Interviewer: How does a binder grip a site that mixes a strand's polar backbone, greasy side chains and charges of both signs? Our target is acyl-CoA thioester hydrolase from Sphingomonas xinjiangensis.

Target sequence: MSDASTTTEMLIEVMPRDLNSAGLIDTAAYLRWVQAVVIRHWERFASKAAQDSTLWSAVKHVVSHEAAGRHEDHLVAHTRIKKLKGVRALFITTVTSGEKLLAEIESTWVCLDSSTKLPKALDPEVVRNFL

Starting minibinder, 92 residues: SVRRYVFRARILKPTDEAWARFREVKRAFLELVAADEGAGADPQRSELEPALADDPDLRVLSVSDAPPPPPLLPVRPDGSFEFEFEIEIRDA

The predicted pose of the binder on its target:
Amino acid sequence: MSDASTTTEMLIEVMPRDLNSAGLIDTAAYLRWVQAVVIRHWERFASKAAQDSTLWSAVKHVVSHEAAGRHEDHLVAHTRIKKLKGVRALFITTVTSGEKLLAEIESTWVCLDSSTKLPKALDPEVVRNFL
Amino acid sequence: SVRRYVFRARILKPTDEAWARFREVKRAFLELVAADEGAGADPQRSELEPALADDPDLRVLSVSDAPPPPPLLPVRPDGSFEFEFEIEIRDA
């Protein structure tokens, strides 16, 4: 069964600031949406204590544009964690309009201790809840 | 086509203010390199570093379009560490 996943979805309303001068969704908008949906995924599975003690910082985004997006599109972001190793997590996010894939984003994030700001690995119990 | 941008900074004192400033600088960098699909602009280190390195607890080290080294988070004896932020954009 392929639907027993840890995928998080988010409905997106395209705003004027998300469009470039040609009226198409620009890359910066996709990255803002990635930030939002990845944080939503984290908050869905992490205890309050884990949320209070952890900072996430993106270190890499790879954006693959598959089709142009427009103001009229009704978008959904889906994200899932593809890999979690040590202090790094790799998220795969897709943004679709209906069945049409507009962009796929691979994002690498690091976990930091919120008080020391130093890299920290997540507790195994927290990791298990993601996967 | 593929475009690649790398931003490196060092957090000198890991205060809440330094992290807030770092997030603002990262956002400004993202907006500079990712907001315009046809800019053709190639940010130079000198164009970004003075504007982005105004905080005594945060130092921008480089902005580069060269292939980046692996991301490093070296913790130095004084508690400072370096951060890299890379954006790669692939158009179909």

Designer: It has to cover nonpolar surface while finding partners for the polar groups it buries. All structures and binding changes here are computed predictions, not laboratory measurements. Each trial alters the working design, the best so far, and only improvements carry forward.

Interviewer: What affinity change is expected from p.Arg23Asp with p.Phe85Tyr?

Designer: None to speak of. On the binder's strand, Tyr85 keeps phenylalanine's contacts with target Ala58, Val59 and His61 and adds a hydrogen bond to that histidine. Helix residue Asp23 only grazes the target.

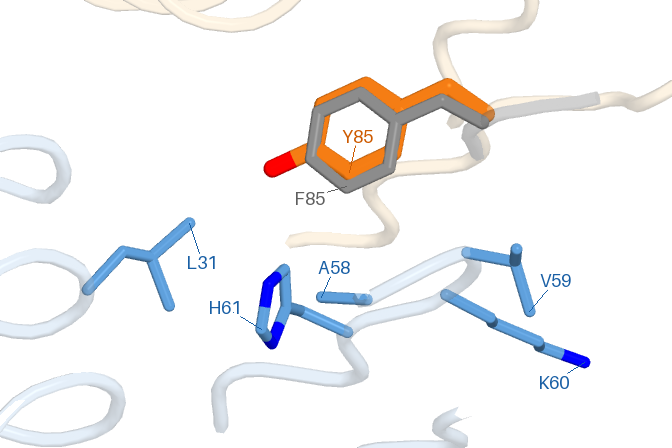
Mutation p.Phe85Tyr, with the old side chain gray, the new one orange, and target residues including Ala58, Val59 and His61 blue. Dashes in these pictures mark polar contacts in a single prediction; the text follows the consensus of the predictions, so the two can differ.

Interviewer: Is p.Trp19His with p.Glu31Asp predicted to improve on the working design?

Designer: No, it is roughly equal. In the binder's helix, His19 still meets target Leu112 and Lys117 and gains a hydrogen bond to the latter's backbone. The shorter Asp31 loses the salt bridge to target Arg32, so the effects may cancel.

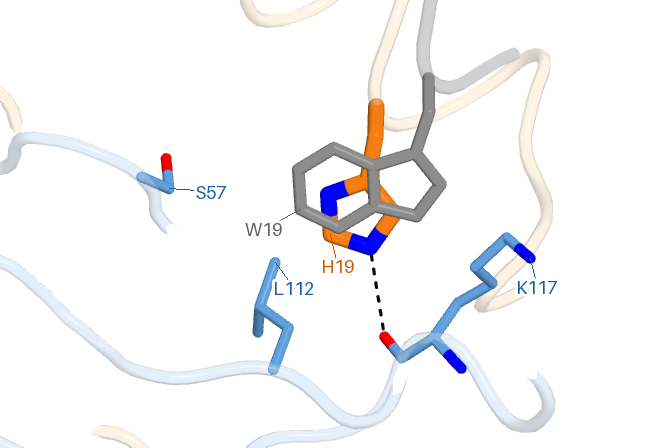
Mutation p.Trp19His beside target Ser57, Leu112 and Lys117.

Interviewer: Does p.Phe22Met with p.Glu88Tyr strengthen, weaken or preserve binding?

Designer: Preserves it, by this estimate. Binder Tyr88 retains the backbone hydrogen bonds to target His61 and Val63, which need no particular side chain, and also reaches target Lys60. Binder position 22 loses only a marginal contact.

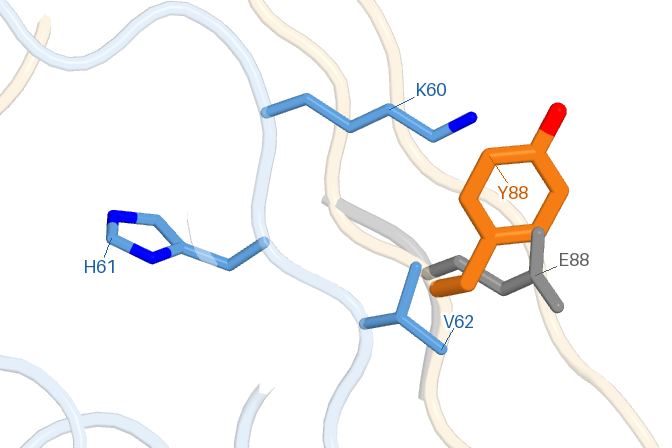
Mutation p.Glu88Tyr beside target Lys60, His61 and Val62.

Interviewer: Does p.Phe83Ile with p.Glu88Pro weaken the interaction?

Designer: Yes, greatly, in the prediction, and the binder cannot be placed reliably. Its Phe83 lies against target Ser57, Val59 and Val110 in the working design. Proline lacks an amide hydrogen, so at 88 it plausibly disrupts strand pairing, though either mutation could contribute.

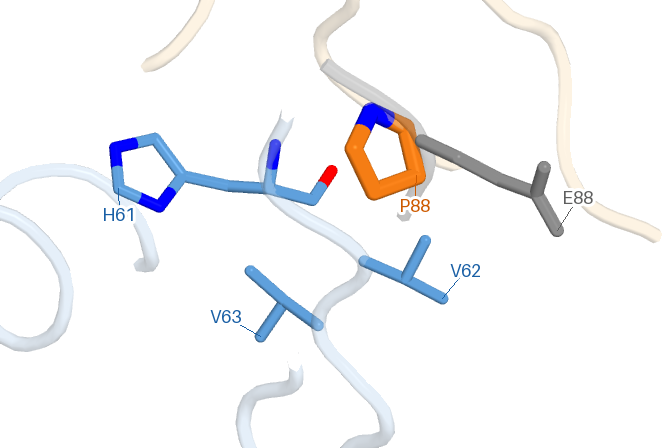
Mutation p.Glu88Pro, overlaid on the earlier pose, beside target His61, Val62 and Val63.

Interviewer: What would you expect p.Glu31Phe with p.Ala35Met to do to binding?

Designer: The prediction is that they weaken it. The salt bridge to target Arg32 disappears, and neither new side chain finds a steady partner. Binder Asp31 also loses that bridge without an overall penalty, so exposed hydrophobic bulk may matter too.

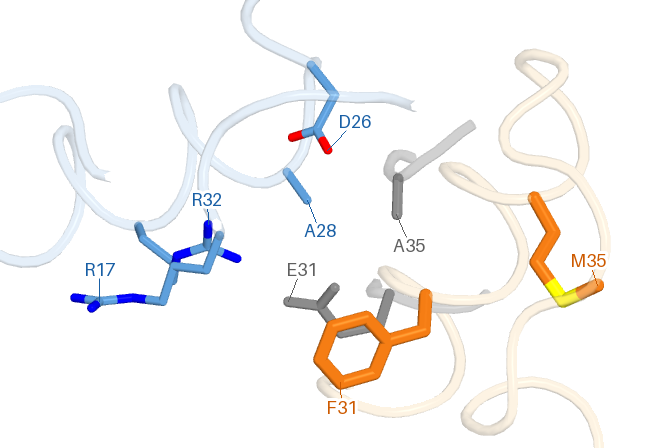
Mutations p.Glu31Phe and p.Ala35Met near target Asp26, Ala28 and Arg32.

Interviewer: How would p.Glu37Asp with p.Leu73Ala change engagement?

Designer: Modelled engagement stays about the same. Binder loop position 37 trades contact with target Asn20 for hydrogen bonds to target Ser21. Binder Ala73 gives up leucine's contacts with target Val110 and Pro119, which seem dispensable or compensated.

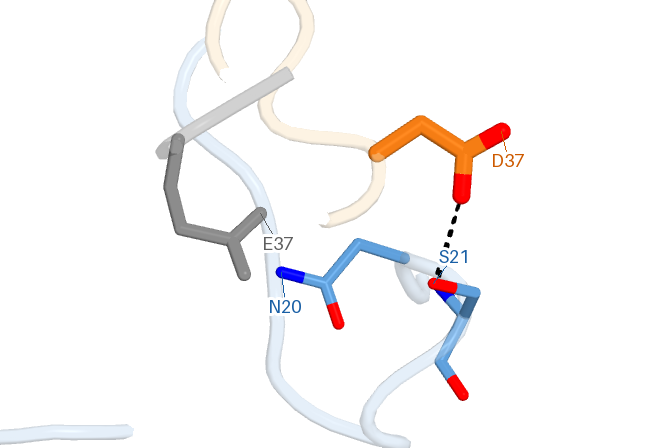
Mutation p.Glu37Asp, with the old binder overlaid on the new pose, beside target Asn20 and Ser21.

Interviewer: What is the expected affinity change for p.Pro14Phe with p.Arg90Glu?

Designer: A large decrease, with no dependable bound arrangement. In the working design, Pro14 rests on target Lys117 and Arg90 on target Val62. Losing loop rigidity or reversing the strand residue's charge could each be responsible.

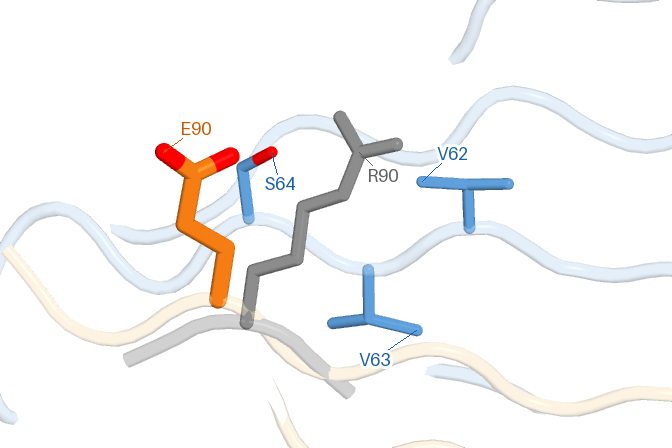
Mutation p.Arg90Glu beside target Val62, Val63 and Ser64.

Interviewer: Is p.Leu30Glu with p.Gly38Arg a predicted improvement?

Designer: Yes, and both enter the working design. Their own contacts do not explain it: binder Glu30 gives up leucine's packing against target Ala28 and Leu31 and merely brushes His61, while binder Arg38 has no steady partner. The gain may be indirect, since binder Trp19 now reaches target Leu55 and Ser57, and binder Asp36 adds a backbone hydrogen bond to target Asp26.

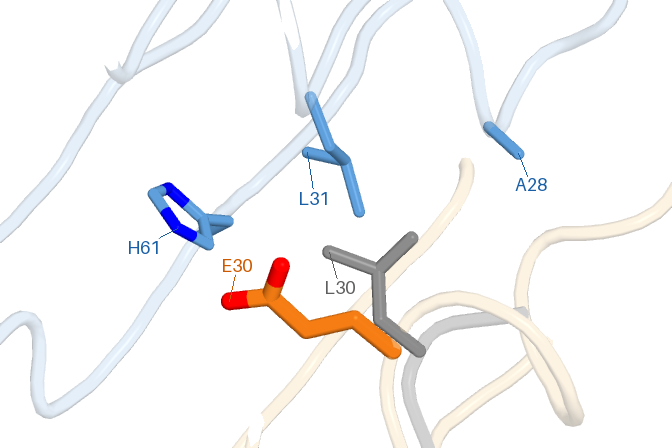
Mutation p.Leu30Glu beside target Ala28, Leu31 and His61.

Interviewer: What is your estimate for p.Arg3Asn with p.Glu31Gln?

Designer: Weaker predicted binding. Binder position 3 loses only a glancing contact, but neutral Gln31 cannot keep the salt bridge to target Arg32. Binder Ala34 also loses its backbone bond to target Ala28, suggesting a less secure helix end.

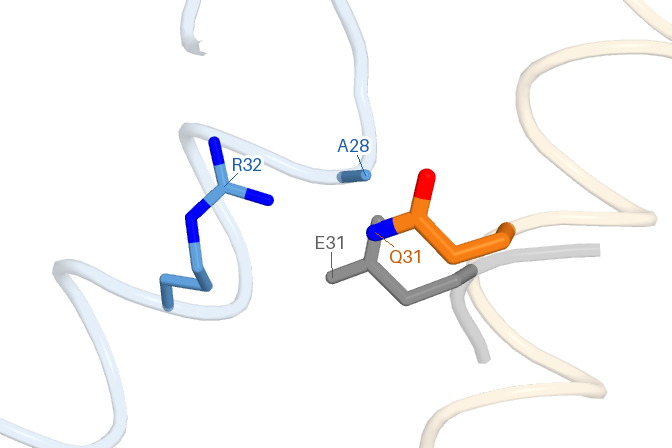
Mutation p.Glu31Gln beside target Ala28 and Arg32.

Interviewer: Does p.Phe83Leu with p.Arg90Asp weaken the interaction?

Designer: Yes, sharply, as modelled. Binder Asp90 keeps its backbone bonds but contacts target Ser64 instead of Val62, and binder Trp19 loses its recent gains. Since Phe83 hardly meets the target in this working design, I suspect the acid at 90, though nothing isolates it.

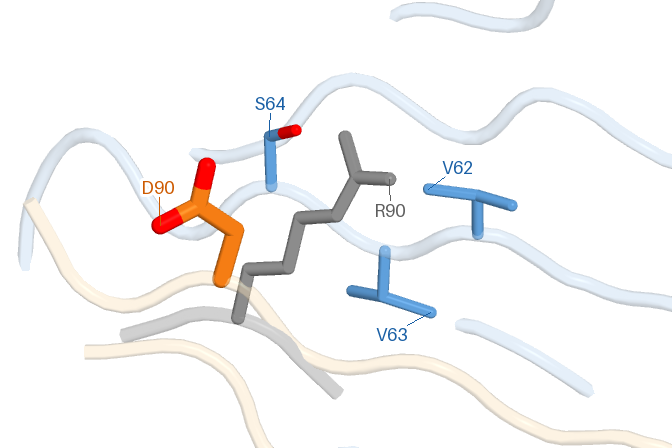
Mutation p.Arg90Asp beside target Val62, Val63 and Ser64.

Interviewer: What should p.Pro14Gln with p.Arg90Leu do to binding strength?

Designer: They are expected to weaken it severely, leaving no trustworthy placement. Binder Pro14 and Arg90, which cover target Lys117 and Val62 respectively, again change together. No acid is introduced here, so charge reversal cannot explain every loss involving position 90.

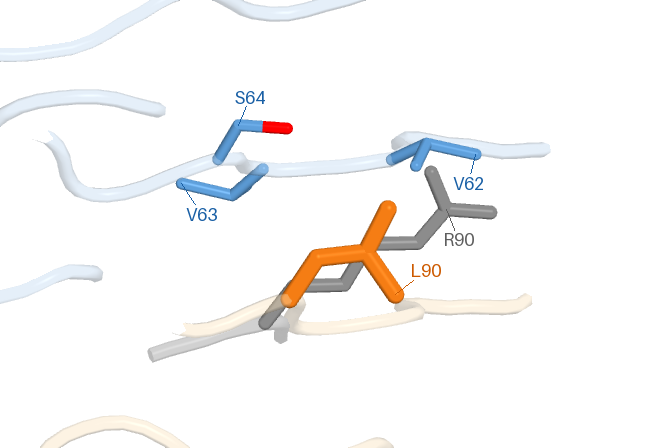
Mutation p.Arg90Leu beside target Val62, Val63 and Ser64.

Interviewer: How would p.Ala34Gly with p.Asp91Arg alter engagement?

Designer: Predicted engagement is essentially unchanged. Binder Gly34 loses alanine's packing but forms backbone bonds with target Thr27 and Ala28. Binder Arg91 bonds to target Thr27 and leans on His65, perhaps offsetting bonds lost by binder Asp36.

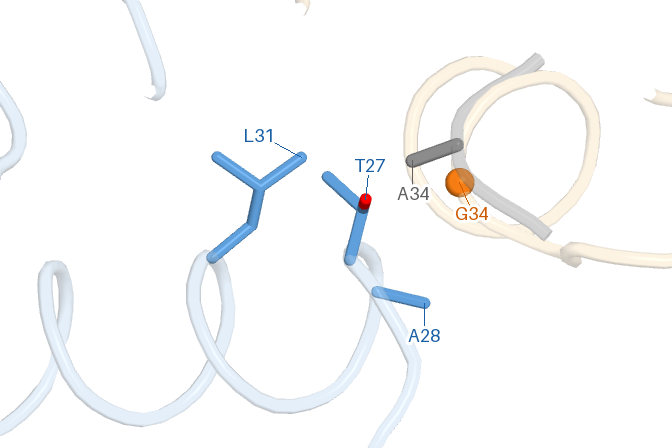
Mutation p.Ala34Gly beside target Thr27, Ala28 and Leu31.

Interviewer: What affinity change is expected for p.Lys26Trp with p.Phe85Tyr?

Designer: A steep decrease, and the complex becomes uncertain. Binder Lys26 donates hydrogen bonds to target Ser57 and the Ala58 backbone, which a bulky indole probably cannot reproduce. The earlier tolerance of Tyr85 points toward position 26, although the background differs.

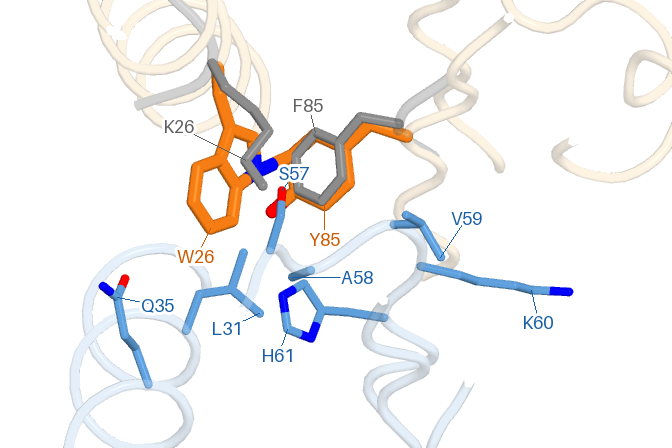
Mutations p.Lys26Trp and p.Phe85Tyr near target Ser57, Ala58 and His61.

Interviewer: Is p.Phe85Gln with p.Glu88Lys predicted to be an improvement?

Designer: No, a big step backward, without a reliable structure to inspect. Polar glutamine may cover target Ala58 and Val59 less well than phenylalanine, and binder Lys88 might repel target Lys60.

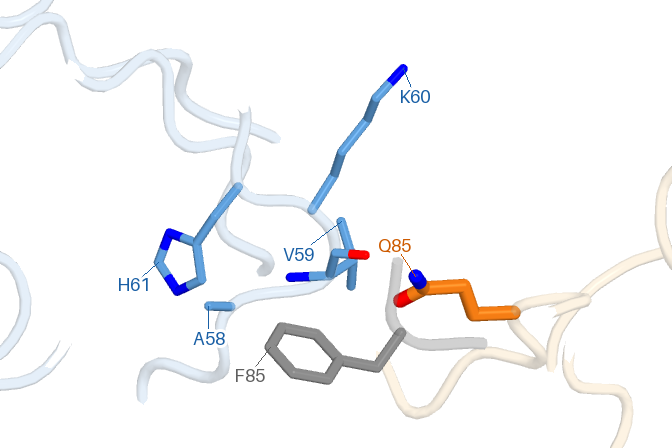
Mutation p.Phe85Gln, overlaid on the earlier pose, beside target Ala58 through His61.

Interviewer: Would p.Lys26Gln with p.Glu88Pro strengthen, weaken or preserve binding?

Designer: Weaken it greatly, by this estimate, with the binder's position unresolved. Glutamine may miss lysine's bonds to target Ser57 and Ala58, while proline again removes a backbone donor from the pairing with target His61 and Val63.

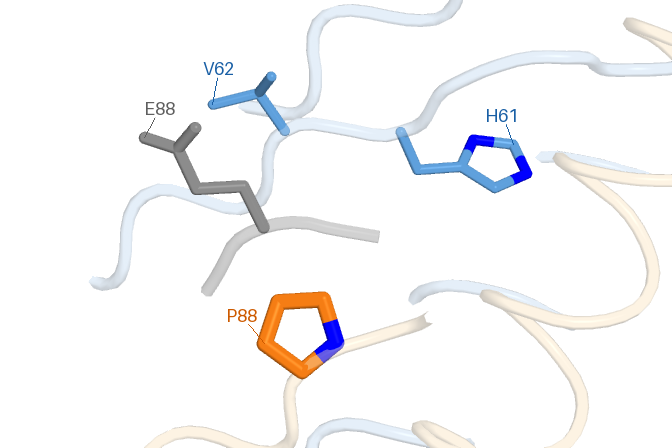
Mutation p.Glu88Pro, overlaid on the earlier pose, beside target His61 and Val62.

Interviewer: Does p.Asp36Ser with p.Glu86Asp weaken the interaction?

Designer: Yes, the predicted loss is large, and no convincing complex emerges. In the working design, Asp36 hydrogen-bonds to target Asn20, Asp26 and Thr27, while Glu86 forms a salt bridge with target Lys60. Both replacements are shorter and may fail to reach.

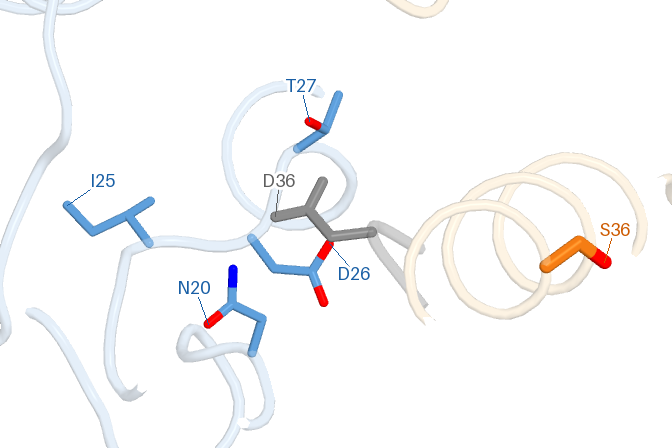
Mutation p.Asp36Ser, overlaid on the earlier pose, beside target Asn20, Asp26 and Thr27.

Interviewer: What would you expect from p.Glu84Thr with p.Phe85Leu?

Designer: Stronger predicted binding, so both join the working design. Binder position 84 only skims target Val59 either way. Binder Leu85 keeps target Ala58 and Val59 but releases Lys60 and His61. A smaller hydrophobe may fit better, or strand-favoring threonine may help; the contacts do not settle it.

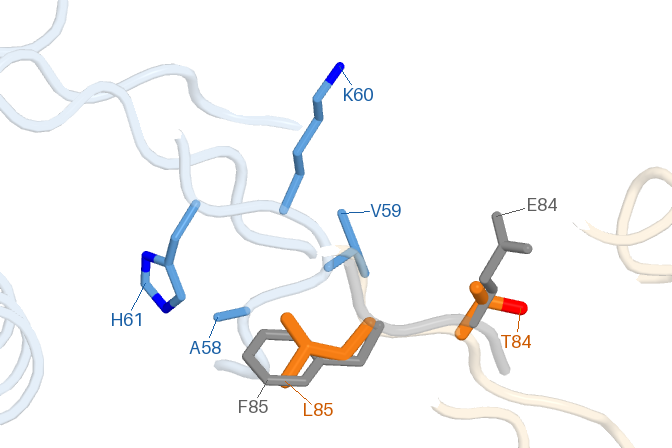
Mutations p.Glu84Thr and p.Phe85Leu beside target Ala58 through His61.

Interviewer: How would p.Trp19Leu with p.Glu88Met change engagement?

Designer: Computed engagement is much weaker. Binder Trp19 spans target Leu55, Ser57, Leu112 and Lys117, whereas leucine reaches only the last. Binder Met88 retains glutamate's contacts, making the lost ring the likelier cause.

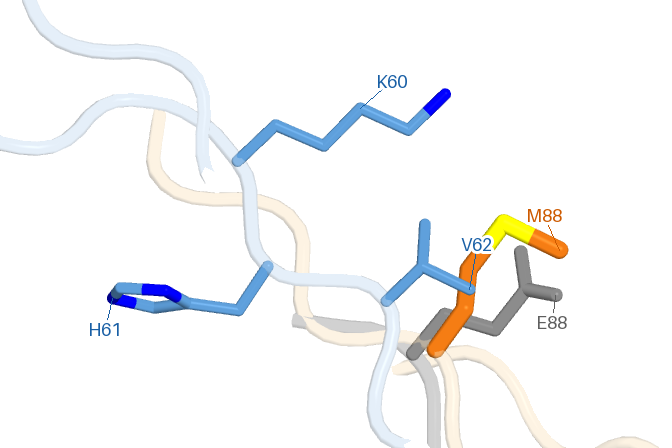
Mutation p.Glu88Met beside target Lys60, His61 and Val62.

Interviewer: What is the expected affinity change for p.Leu72Pro with p.Leu73Ile?

Designer: Next to none, so neither is kept. Binder Pro72 grazes target Arg88 and binder Ile73 meets target Val110, where neither leucine has a steady contact. This loop appears peripheral.

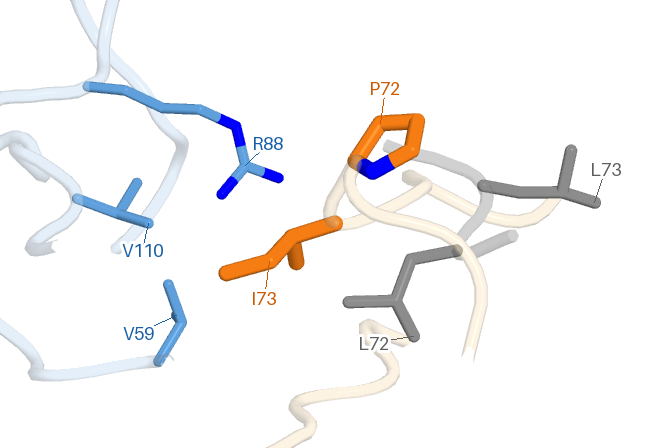
Mutations p.Leu72Pro and p.Leu73Ile, with the old binder overlaid on the new pose, near target Arg88 and Val110.

Interviewer: Which design is best overall?

Designer: The one carrying p.Leu30Glu, p.Gly38Arg, p.Glu84Thr and p.Phe85Leu. It is predicted to be far better than the start, with a confidently modelled interface.

Final sequence: SVRRYVFRARILKPTDEAWARFREVKRAFEELVAADERAGADPQRSELEPALADDPDLRVLSVSDAPPPPPLLPVRPDGSFEFTLEIEIRDA

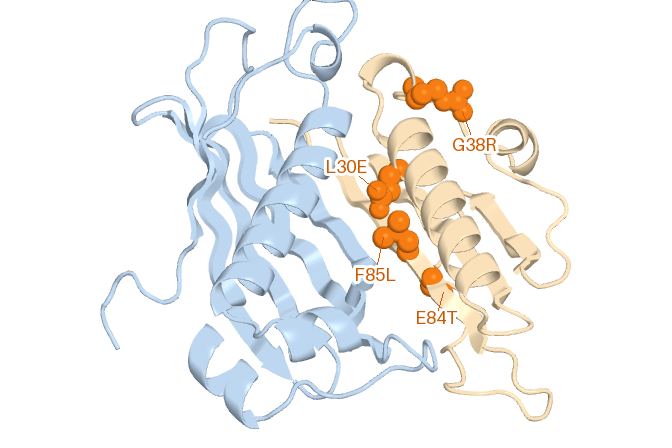
The final complex, with the target pale blue, the binder pale orange and side chains that differ from the start as orange spheres.

Interviewer: What does this target want from a binder?

Designer: The predictions favor backbone pairing from binder positions 86, 88, 90 and 92 to target Val59, His61, Val63 and His65. Along that stretch of the binder they favor Thr84 with hydrophobic Leu85, and the long side chains of Glu86 and Arg90. The binder's helix does best with an aromatic ring at 19, lysine at 26 to donate hydrogen bonds, and glutamate at 31 facing target Arg32. They also favor keeping binder Pro14, the hydrogen-bonding Asp36, and Glu30 together with Arg38.

Because mutations come in pairs, each assignment is an inference. The predictions argue against proline in the pairing strand, glutamine at 85, leucine at 19, shortening 36 and 86 together, and replacing Lys26 or Arg90.